Designing an antibody Fv against the Prunus disease resistance protein RGA2-like

The target, possibly one domain of the protein: MVALPEWFQGAANTLQLLFIARCENLEALPEWLRSFISLTKLIIRGCQKLSSLPEGMRSLTSLRDLRIENCLGLERRCQRDIGEDWPKISHVPHVSFHLFD

The starting antibody: VH: EVQLQESGPSLVKPSQTLSLTCSVTGDSITRDLWSWIRKFPGNKLEYMGRIYSSGGTYYHPSLKSRISITRDTSKNQYYLQLNSVTTEDTATYYCARGYGLYWGQGTSVTVSS VL: DIVLTQSPATLSVTPGDSVSLSCRASQSVGKNLHWYQQKSHESPRLLIKFTSTSMSGIPSRFSGSGSGTDFTLSINSVETEDFGMYFCQQNRGNPLTFGGGTKLEIK

Here is the predicted structure of the unmutated complex.
């Protein structure tokens, strides 16, 4: 899947947890992700073609936990202070990275 | 201001375990990821592995059978253990934040009988 | 493993000269190529991240360029404090790898 289904937009006001896993062909998270104003936890696992975060991440002010697992591209871009995408997530209190088999 | 300092023995005998400590000040090791990197005689650098903010680890495949990276968050320290060392493990060992943003001073380790 | 080949191995120059250091990757790393400086008896210092983005506090005479497999670190008007080792590093894939280094030395 190159893009997320549009029906996700219908859940935007209530969804608190979003887990995006093993989307091997997913190249970008959509800008409408900013609509998930209630989101407190986001897990991105095994999405190797993701090379950046959308600007809409800045709008997720309720987000408390961002977990980046087995996504080396995002891992390097989201490194605190030096990653090019760090400014989009610097408001998130708990950003964690993991690599597992 | 982040500071990293390596400590441990400067001489280890073959077949023994090399144990090093990285003491971190000015930052919490429960954030980001933290690396061990070594520099061989002749200026060859090798990325050894890292410990993640979640406590998980990544190890270089050639070292996976004998390397361990652990931490003690109450001391703000993380550790390298390298088992069954040989003279080929003689190197300067560095700890670093991230993939190499801030480096410690390095500690020279010689493996010799 | 992604192999990074740096050339030249040694570059002898006079302060004021402008130089280019080469790093070639065995396969594409996109923009995921970073440059480090290591002076005698010092630890490595990150100079340039993601091919061309200078770290805070790095003199403007340092610049990076390239993409894919071919990368260049340029030093415009070398100063005496610039002498030392320069390493490239890729983080496109695991294991992370370094080039063999270029020694910048006074002529």
């Amino acid at each position: 899947m190159v893009a997320l289904p549009e029906w996700f937009q219908g859940a935007a006001n209530t969804l608190q947890l979003l887990f995006i896993a093993r989307c091997e062909n997913l190249e970008a998270l959509p800008e409408w992700l900013r609509s998930f104003i209630s989101l407190t936890k986001l897990i991105i696992r095994g999405c190797q073609k993701l090379s950046s975060l959308p600007e809409g991440m800045r709008s997720l002010t309720s987000l408390r936990d961002l977990r980046i697992e087995n996504c080396l591209g995002l891992e390097r871009r989201c490194q605190r202070d030096i990653g090019e995408d760090w400014p989009k997530i610097s408001h998130v209190p708990h950003v964690s990275f993991h690599l597992f088999d | 201001e982040v500071q990293l300092q390596e400590s441990g023995p400067s001489l280890v005998k073959p077949s023994q375990t090399l144990s090093l400590t990285c003491s971190v000040t000015g930052d919490s090791i429960t954030r980001d990821l933290w690396s061990w990197i070594r520099k061989f005689p002749g200026n060859k650098l090798e990325y050894m592995g890292r410990i993640y903010s979640s406590g998980g680890t990544y190890y270089h495949p050639s070292l996976k059978s004998r390397i361990s990276i652990t931490r003690d968050t109450s001391k703000n320290q993380y550790y390298l253990q390298l088992n069954s060392v040989t003279t080929e493990d003689t190197a300067t060992y560095y700890c670093a934040r991230g993939y190499g943003l801030y480096w410690g001073q390095g500690t020279s380790v010689t493996v010799s009988s | 493993d992604i192999v990074l080949t740096q050339s030249p191995a040694t570059l002898s120059v006079t302060p004021g000269d402008s130089v280019s250091l080469s790093c070639r990757a065995s396969q594409s790393v996109g923009k995921n190529l970073h440059w480090y400086q290591q002076k005698s008896h010092e630890s490595p210092r990150l100079l340039i991240k993601f091919t061309s983005t200078s770290m805070s506090g790095i003199p403007s005479r340092f610049s990076g360029s390239g993409s894919g497999t071919d990368f260049t670190l340029s030093i415009n008007s070398v100063e005496t404090e610039d002498f030392g080792m320069y390493f490239c590093q890729q983080n496109r894939g695991n294991p992370l790898t370094f080039g063999g280094g270029t020694k910048l030395e006074i002529k």

Antibody residues carry H: or L: for the heavy or light chain and are numbered sequentially along each; target residues have no prefix. All structures and binding changes here are computed predictions, with nothing measured at the bench.

The site has three parts. A helical stretch presents Glu75 and Arg76, a loop runs from Gln79 to Glu84, and a strand carries His94 to His98, with Leu99 just beyond. At the start, the heavy chain surrounds Glu75 and reaches the strand and Arg80, while the light chain meets Arg76, Ile82 and Glu84.

1. We begin with H:D32N, which is predicted to diminish binding sharply. In CDR-H1, H:Asp32 lies against Arg80 and forms a salt bridge with it. Asparagine has nearly the same shape but no charge, so the lost attraction is the likely cause. The variant cannot be placed on the target with confidence, and we keep aspartate.

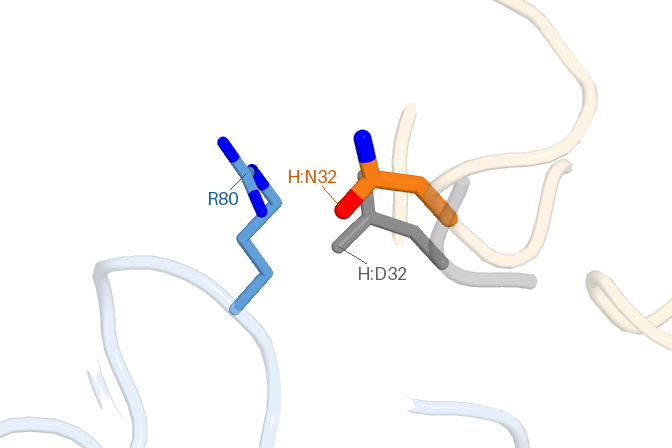
H:D32N beside Arg80, with the old side chain gray, the new one orange and target residues blue. In every panel, a dashed line is a polar contact in that particular model; some don't hold up in repeat predictions, and the text doesn't count them.

2. With L:F50Y, predicted binding falls steeply. L:Phe50, in CDR-L2, rests against Glu84. Tyrosine adds only a hydroxyl, which may crowd the loop, though there is no reliable complex to check this against. Phenylalanine stays.

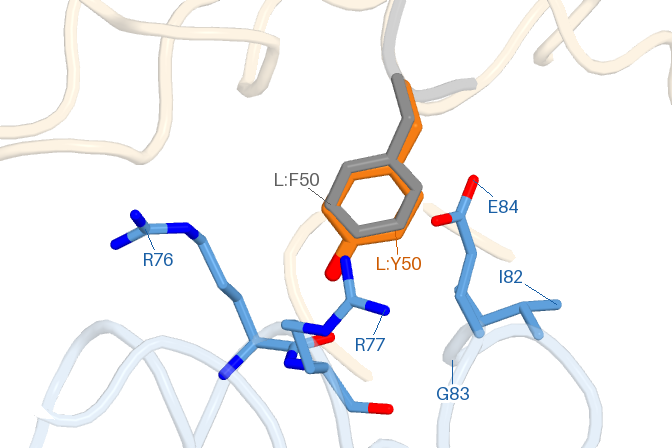
L:F50Y laid onto the earlier pose, near Arg76, Ile82 and Glu84.

3. The pair H:R31T + H:S53R is predicted to diminish binding greatly, leaving the binding geometry uncertain. Threonine removes a positive charge near Arg80, which looks harmless. But H:Ser53, in CDR-H2, fits against Ser96 and hydrogen-bonds to the Phe97 backbone, where a long arginine might not fit. We cannot separate the two effects, and neither mutation is kept.

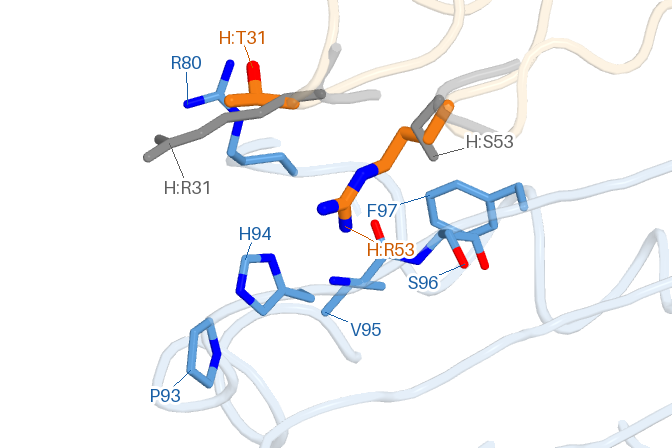
H:R31T + H:S53R laid onto the earlier pose, with Arg80, Ser96 and Phe97.

4. For H:G56S + L:F50L, the prediction is a large boost in binding. H:Gly56 in CDR-H2 only grazes His98, whereas serine rests on Leu99 and hydrogen-bonds to its backbone. L:Leu50 keeps the Glu84 contact with a smaller, more flexible side chain.

The interface shifts elsewhere too: H:Leu33 gains Phe97, H:Ser53 gains His98 and H:Leu101 gains Arg80. Meanwhile Arg80 loses its salt bridge with H:Asp27, its packing with H:Asp32 and the nearby like charge of H:Arg31. This variant cannot apportion the credit, and both mutations enter the working design, our best so far.

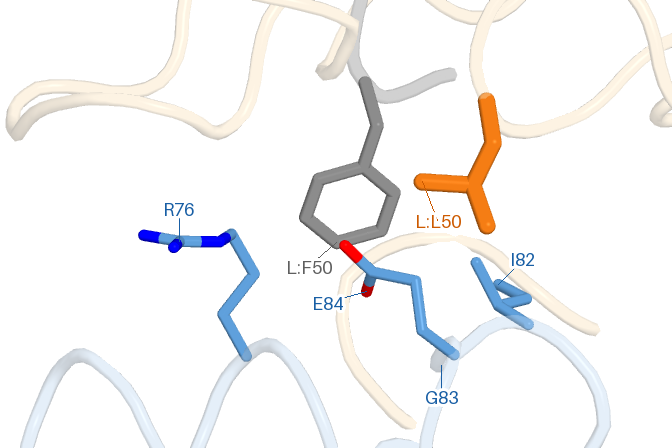
L:F50L with Arg76, Ile82, Gly83 and Glu84.

5. Next, L:L50Y is predicted to diminish binding severely. Leucine's contact with Glu84 gives way to no dependable arrangement. Tyrosine has now fared badly against both phenylalanine and leucine, suggesting that its length or polar tip suits this spot poorly. We retain leucine.

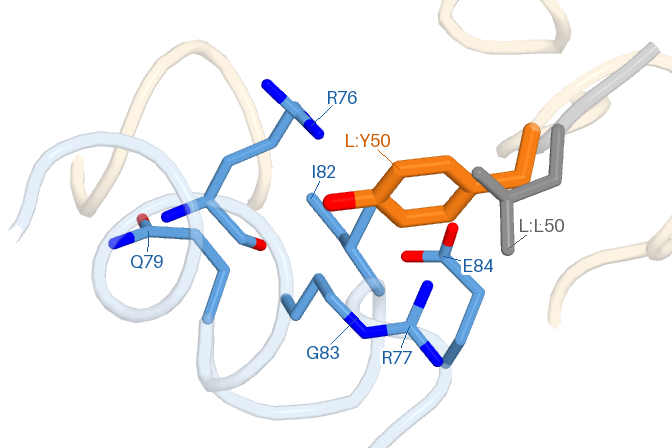
L:L50Y laid onto the earlier pose, near Arg76, Ile82 and Glu84.

6. Combining H:R31P + H:L101Y brings a large drop in predicted binding. H:Arg31 now just brushes Pro93, His94 and Val95, while H:Leu101 in CDR-H3 nestles against Arg80, Asp81 and Ile82. Proline could distort CDR-H1, and tyrosine could overfill the leucine's space. With no trustworthy complex, either remains possible, and both are dropped.

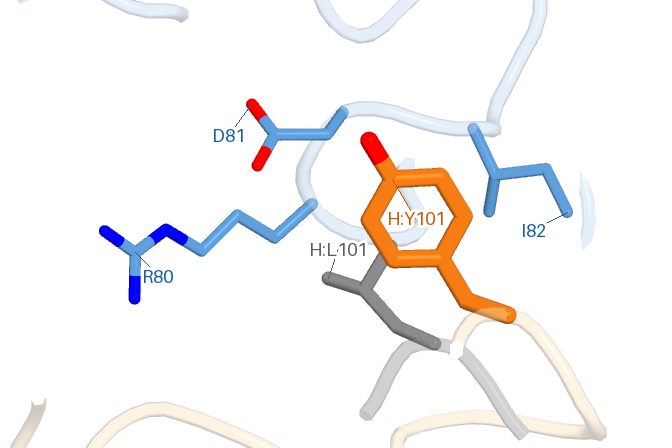
H:L101Y with Arg80, Asp81 and Ile82.

7. H:Y99A + L:N91W is predicted to diminish binding heavily, and the antibody finds no convincing placement. H:Tyr99, in CDR-H3, hydrogen-bonds to Glu75 and lies against Glu75, Arg76 and Gln79; alanine has neither its ring nor its hydroxyl. In CDR-L3, tryptophan adds considerable bulk where L:Asn91 meets Arg76. Either could be costly, and the working design stands.

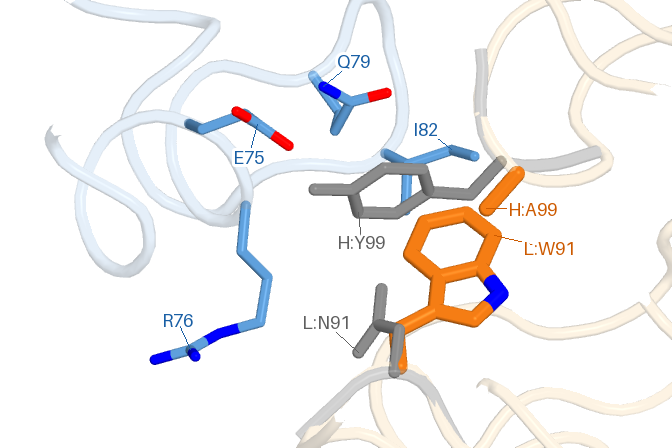
H:Y99A + L:N91W laid onto the earlier pose, with Glu75, Arg76 and Gln79.

8. Under H:R50Y + H:S56G, modelled binding is much weaker and the complex is uncertain. H:Arg50, in CDR-H2, forms a salt bridge with Glu75 that neutral tyrosine cannot make. Glycine gives up the serine side chain that meets Leu99. Because these go together, we learn neither one's individual value, and we keep arginine and serine.

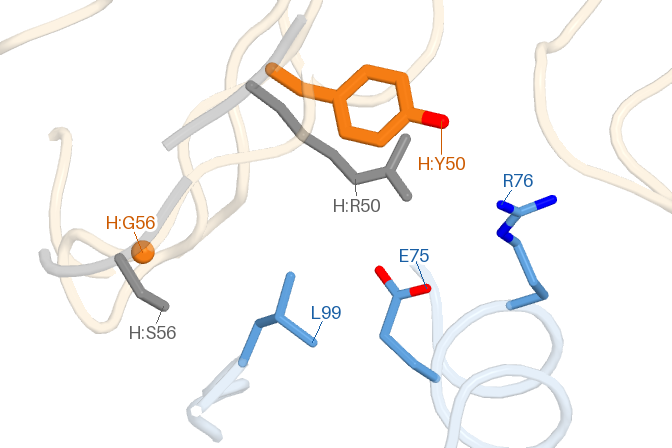
H:R50Y + H:S56G with Glu75, Arg76 and Leu99.

9. The variant H:R50Q + H:Y52E is predicted to diminish binding drastically. H:Tyr52, also in CDR-H2, hydrogen-bonds to Glu75 and spans Glu75, Phe97, His98 and Leu99. Together the mutations remove a positive charge and an aromatic ring, and put an acid near the target's acid. Repulsion and lost packing are plausible, though no reliable structure emerges. We carry neither forward.

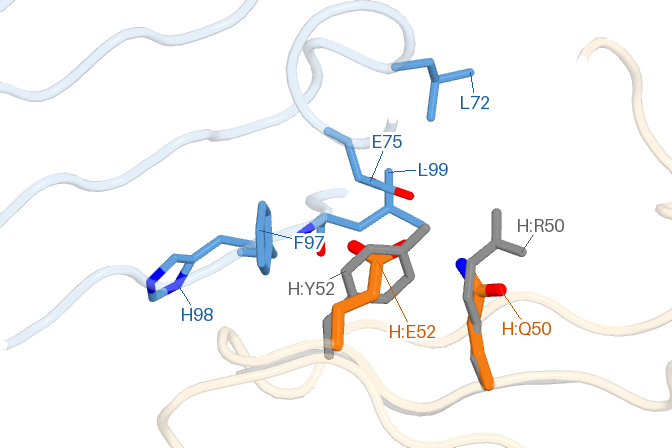
H:R50Q + H:Y52E laid onto the earlier pose, with Glu75, Phe97, His98 and Leu99.

10. With L:K49V + L:N91Q, computed binding drops a long way. The framework residue L:Lys49 lies along Ile82 and, in the working design, hydrogen-bonds to the Asp81 backbone. Valine is short and has no side-chain donor, while glutamine lengthens the residue touching Arg76. The antibody's position becomes doubtful, the cause is unresolved, and both mutations are set aside.

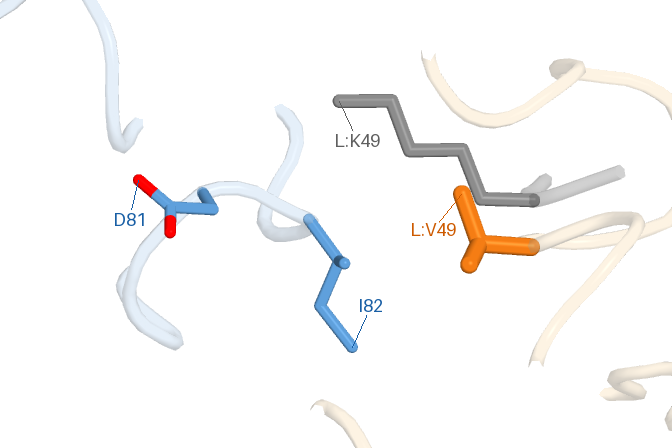
L:K49V with Asp81 and Ile82.

11. H:L33I + H:Y52F is predicted to diminish binding substantially, with no credible complex. H:Leu33, in CDR-H1, sits against Glu75 and Phe97, and isoleucine moves its branch closer to the backbone. Phenylalanine keeps the ring of H:Tyr52 but loses the hydroxyl that bonds to Glu75. Both changes are conservative, yet the pair is not tolerated, so we leave it behind.

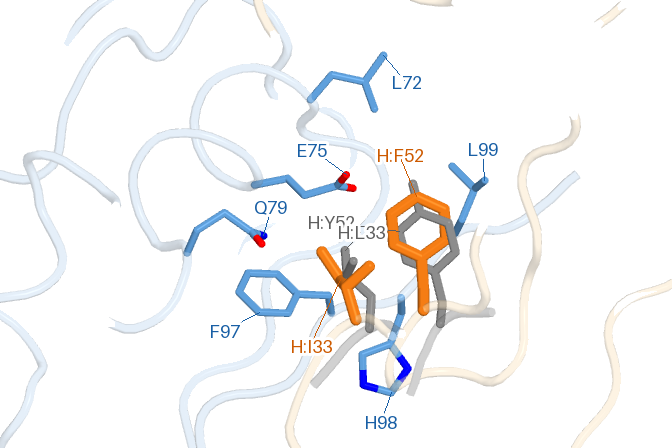
H:L33I + H:Y52F laid onto the earlier pose, with Glu75, Phe97 and Leu99.

12. On its own, H:Y52S causes a major loss of predicted binding, and the docking is unreliable. Serine has a hydroxyl, but probably cannot reach Glu75 or cover Phe97, His98 and Leu99 as tyrosine does. Tyrosine remains.

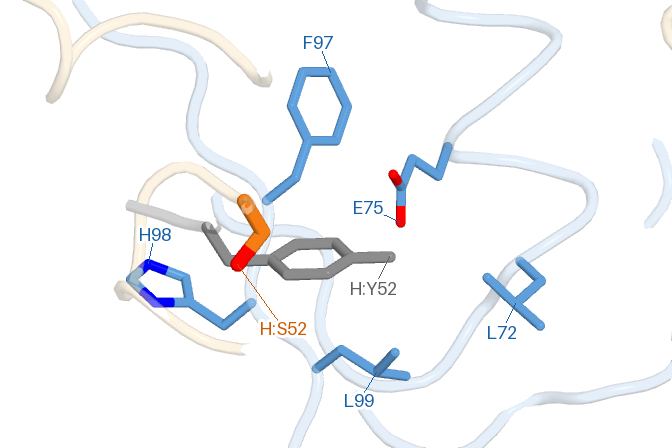
H:Y52S with Glu75, Phe97, His98 and Leu99.

13. In CDR-H3, H:R97P + H:Y99K is predicted to diminish binding strongly. H:Arg97 touches Arg80 despite their like charges; proline removes that repulsion but also the packing, and constrains the backbone. Lysine might pair with Glu75, but lacks the ring of H:Tyr99 and brings positive charge toward Arg76. No dependable structure settles the matter, and neither mutation survives.

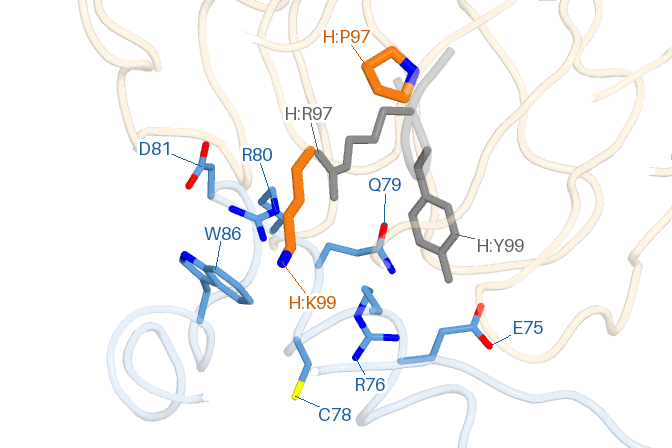
H:R97P + H:Y99K laid onto the earlier pose, with Glu75, Arg76 and Arg80.

14. Taken alone, H:Y52F leaves predicted binding far weaker, again without a secure placement. Only the hydroxyl is missing, which points to the Glu75 hydrogen bond. This mutation could account for variant 11 by itself, so the effect of H:L33I is unknown. Alongside the serine result, it suggests that the position needs both ring and hydroxyl, and we keep tyrosine.

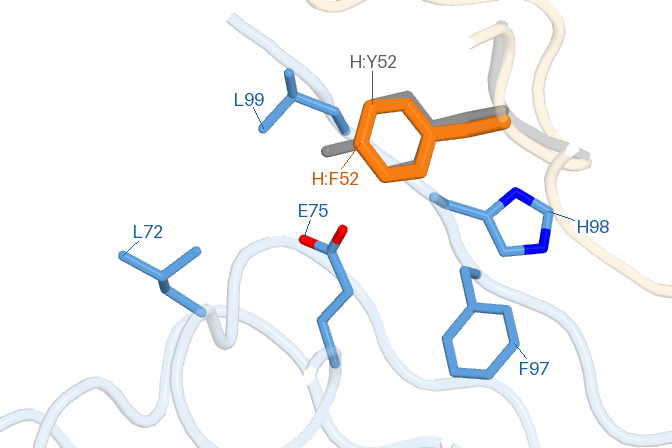
H:Y52F with Glu75, Phe97, His98 and Leu99.

15. H:R31Y is predicted to boost binding. Where arginine only skims Pro93, His94 and Val95, tyrosine settles against His94 and Val95. Its neighbor H:Asp32 makes a salt bridge with Arg80 and a backbone-to-backbone hydrogen bond with Val95, although H:Ser56 loses its packing on Leu99. The ring probably helps seat CDR-H1 along the strand. This variant becomes the working design.

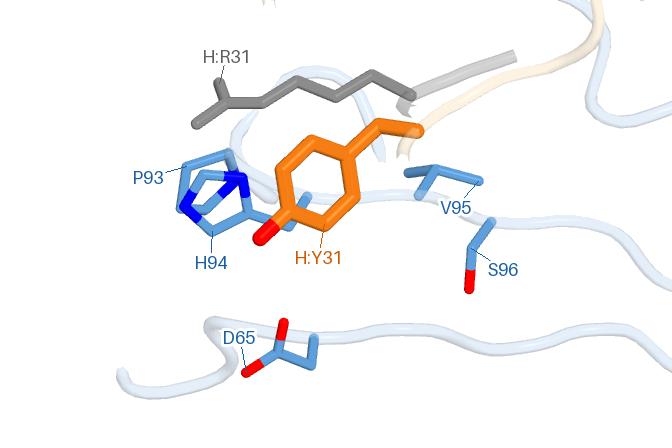
H:R31Y with Pro93, His94, Val95 and Ser96.

16. The reversion L:L50F is predicted to diminish binding considerably. Leucine touches Glu84, whereas phenylalanine spreads over Ile82, Gly83 and Glu84, and H:Leu33 picks up Gln79. These added contacts do not explain the loss. Still, the single change shows that leucine is favored in this background, suggesting it contributed to variant 4. Leucine stays.

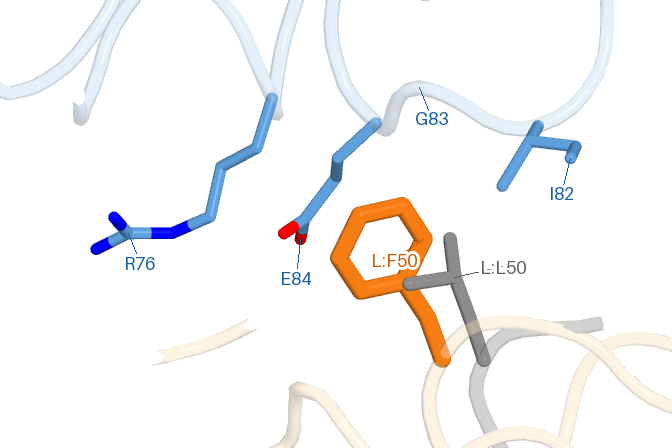
L:L50F with Arg76, Ile82, Gly83 and Glu84.

The best design overall is variant 15, carrying H:R31Y + H:G56S + L:F50L. It has a confidently modelled interface and is predicted to bind far better than the starting antibody.

Its sequence: VH: EVQLQESGPSLVKPSQTLSLTCSVTGDSITYDLWSWIRKFPGNKLEYMGRIYSSGSTYYHPSLKSRISITRDTSKNQYYLQLNSVTTEDTATYYCARGYGLYWGQGTSVTVSS VL: DIVLTQSPATLSVTPGDSVSLSCRASQSVGKNLHWYQQKSHESPRLLIKLTSTSMSGIPSRFSGSGSGTDFTLSINSVETEDFGMYFCQQNRGNPLTFGGGTKLEIK

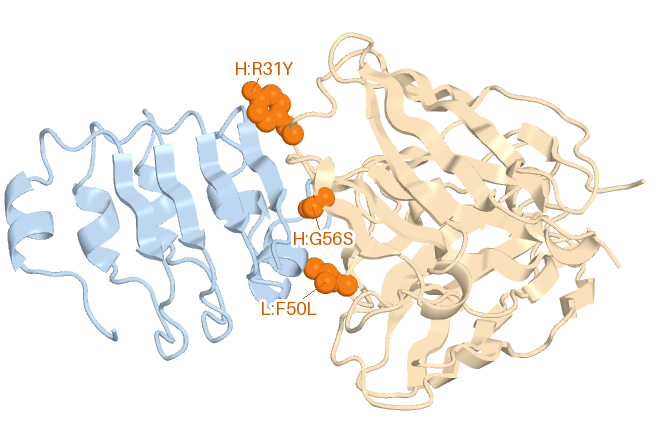
The whole final complex, with the target pale blue, the antibody pale orange and side chains that differ from the start as orange spheres.

So what does this target want? The predictions favor a cluster of partners around Glu75: a positive charge at H:Arg50 and hydrogen-bonding rings at H:Tyr52 and H:Tyr99. The evidence is firmest for H:Tyr52, since the other two were changed only in pairs. Along the strand, they favor tyrosine at H:31 against His94 and Val95, and the best design uses small serines at H:53 and H:56 to meet the backbone of Phe97 and Leu99.

At the loop, they favor an acid at H:32 for Arg80 and a moderate, aliphatic leucine at L:50 beside Glu84. H:Leu101 and L:Lys49 cover Ile82, and L:Asn32 and L:Asn91 meet Arg76, though none of these was tested alone.

The predictions argue against neutralizing H:Asp32, taking the ring or hydroxyl from H:Tyr52, and putting phenylalanine or tyrosine at L:50, where touching more of the target does not bring better predicted binding.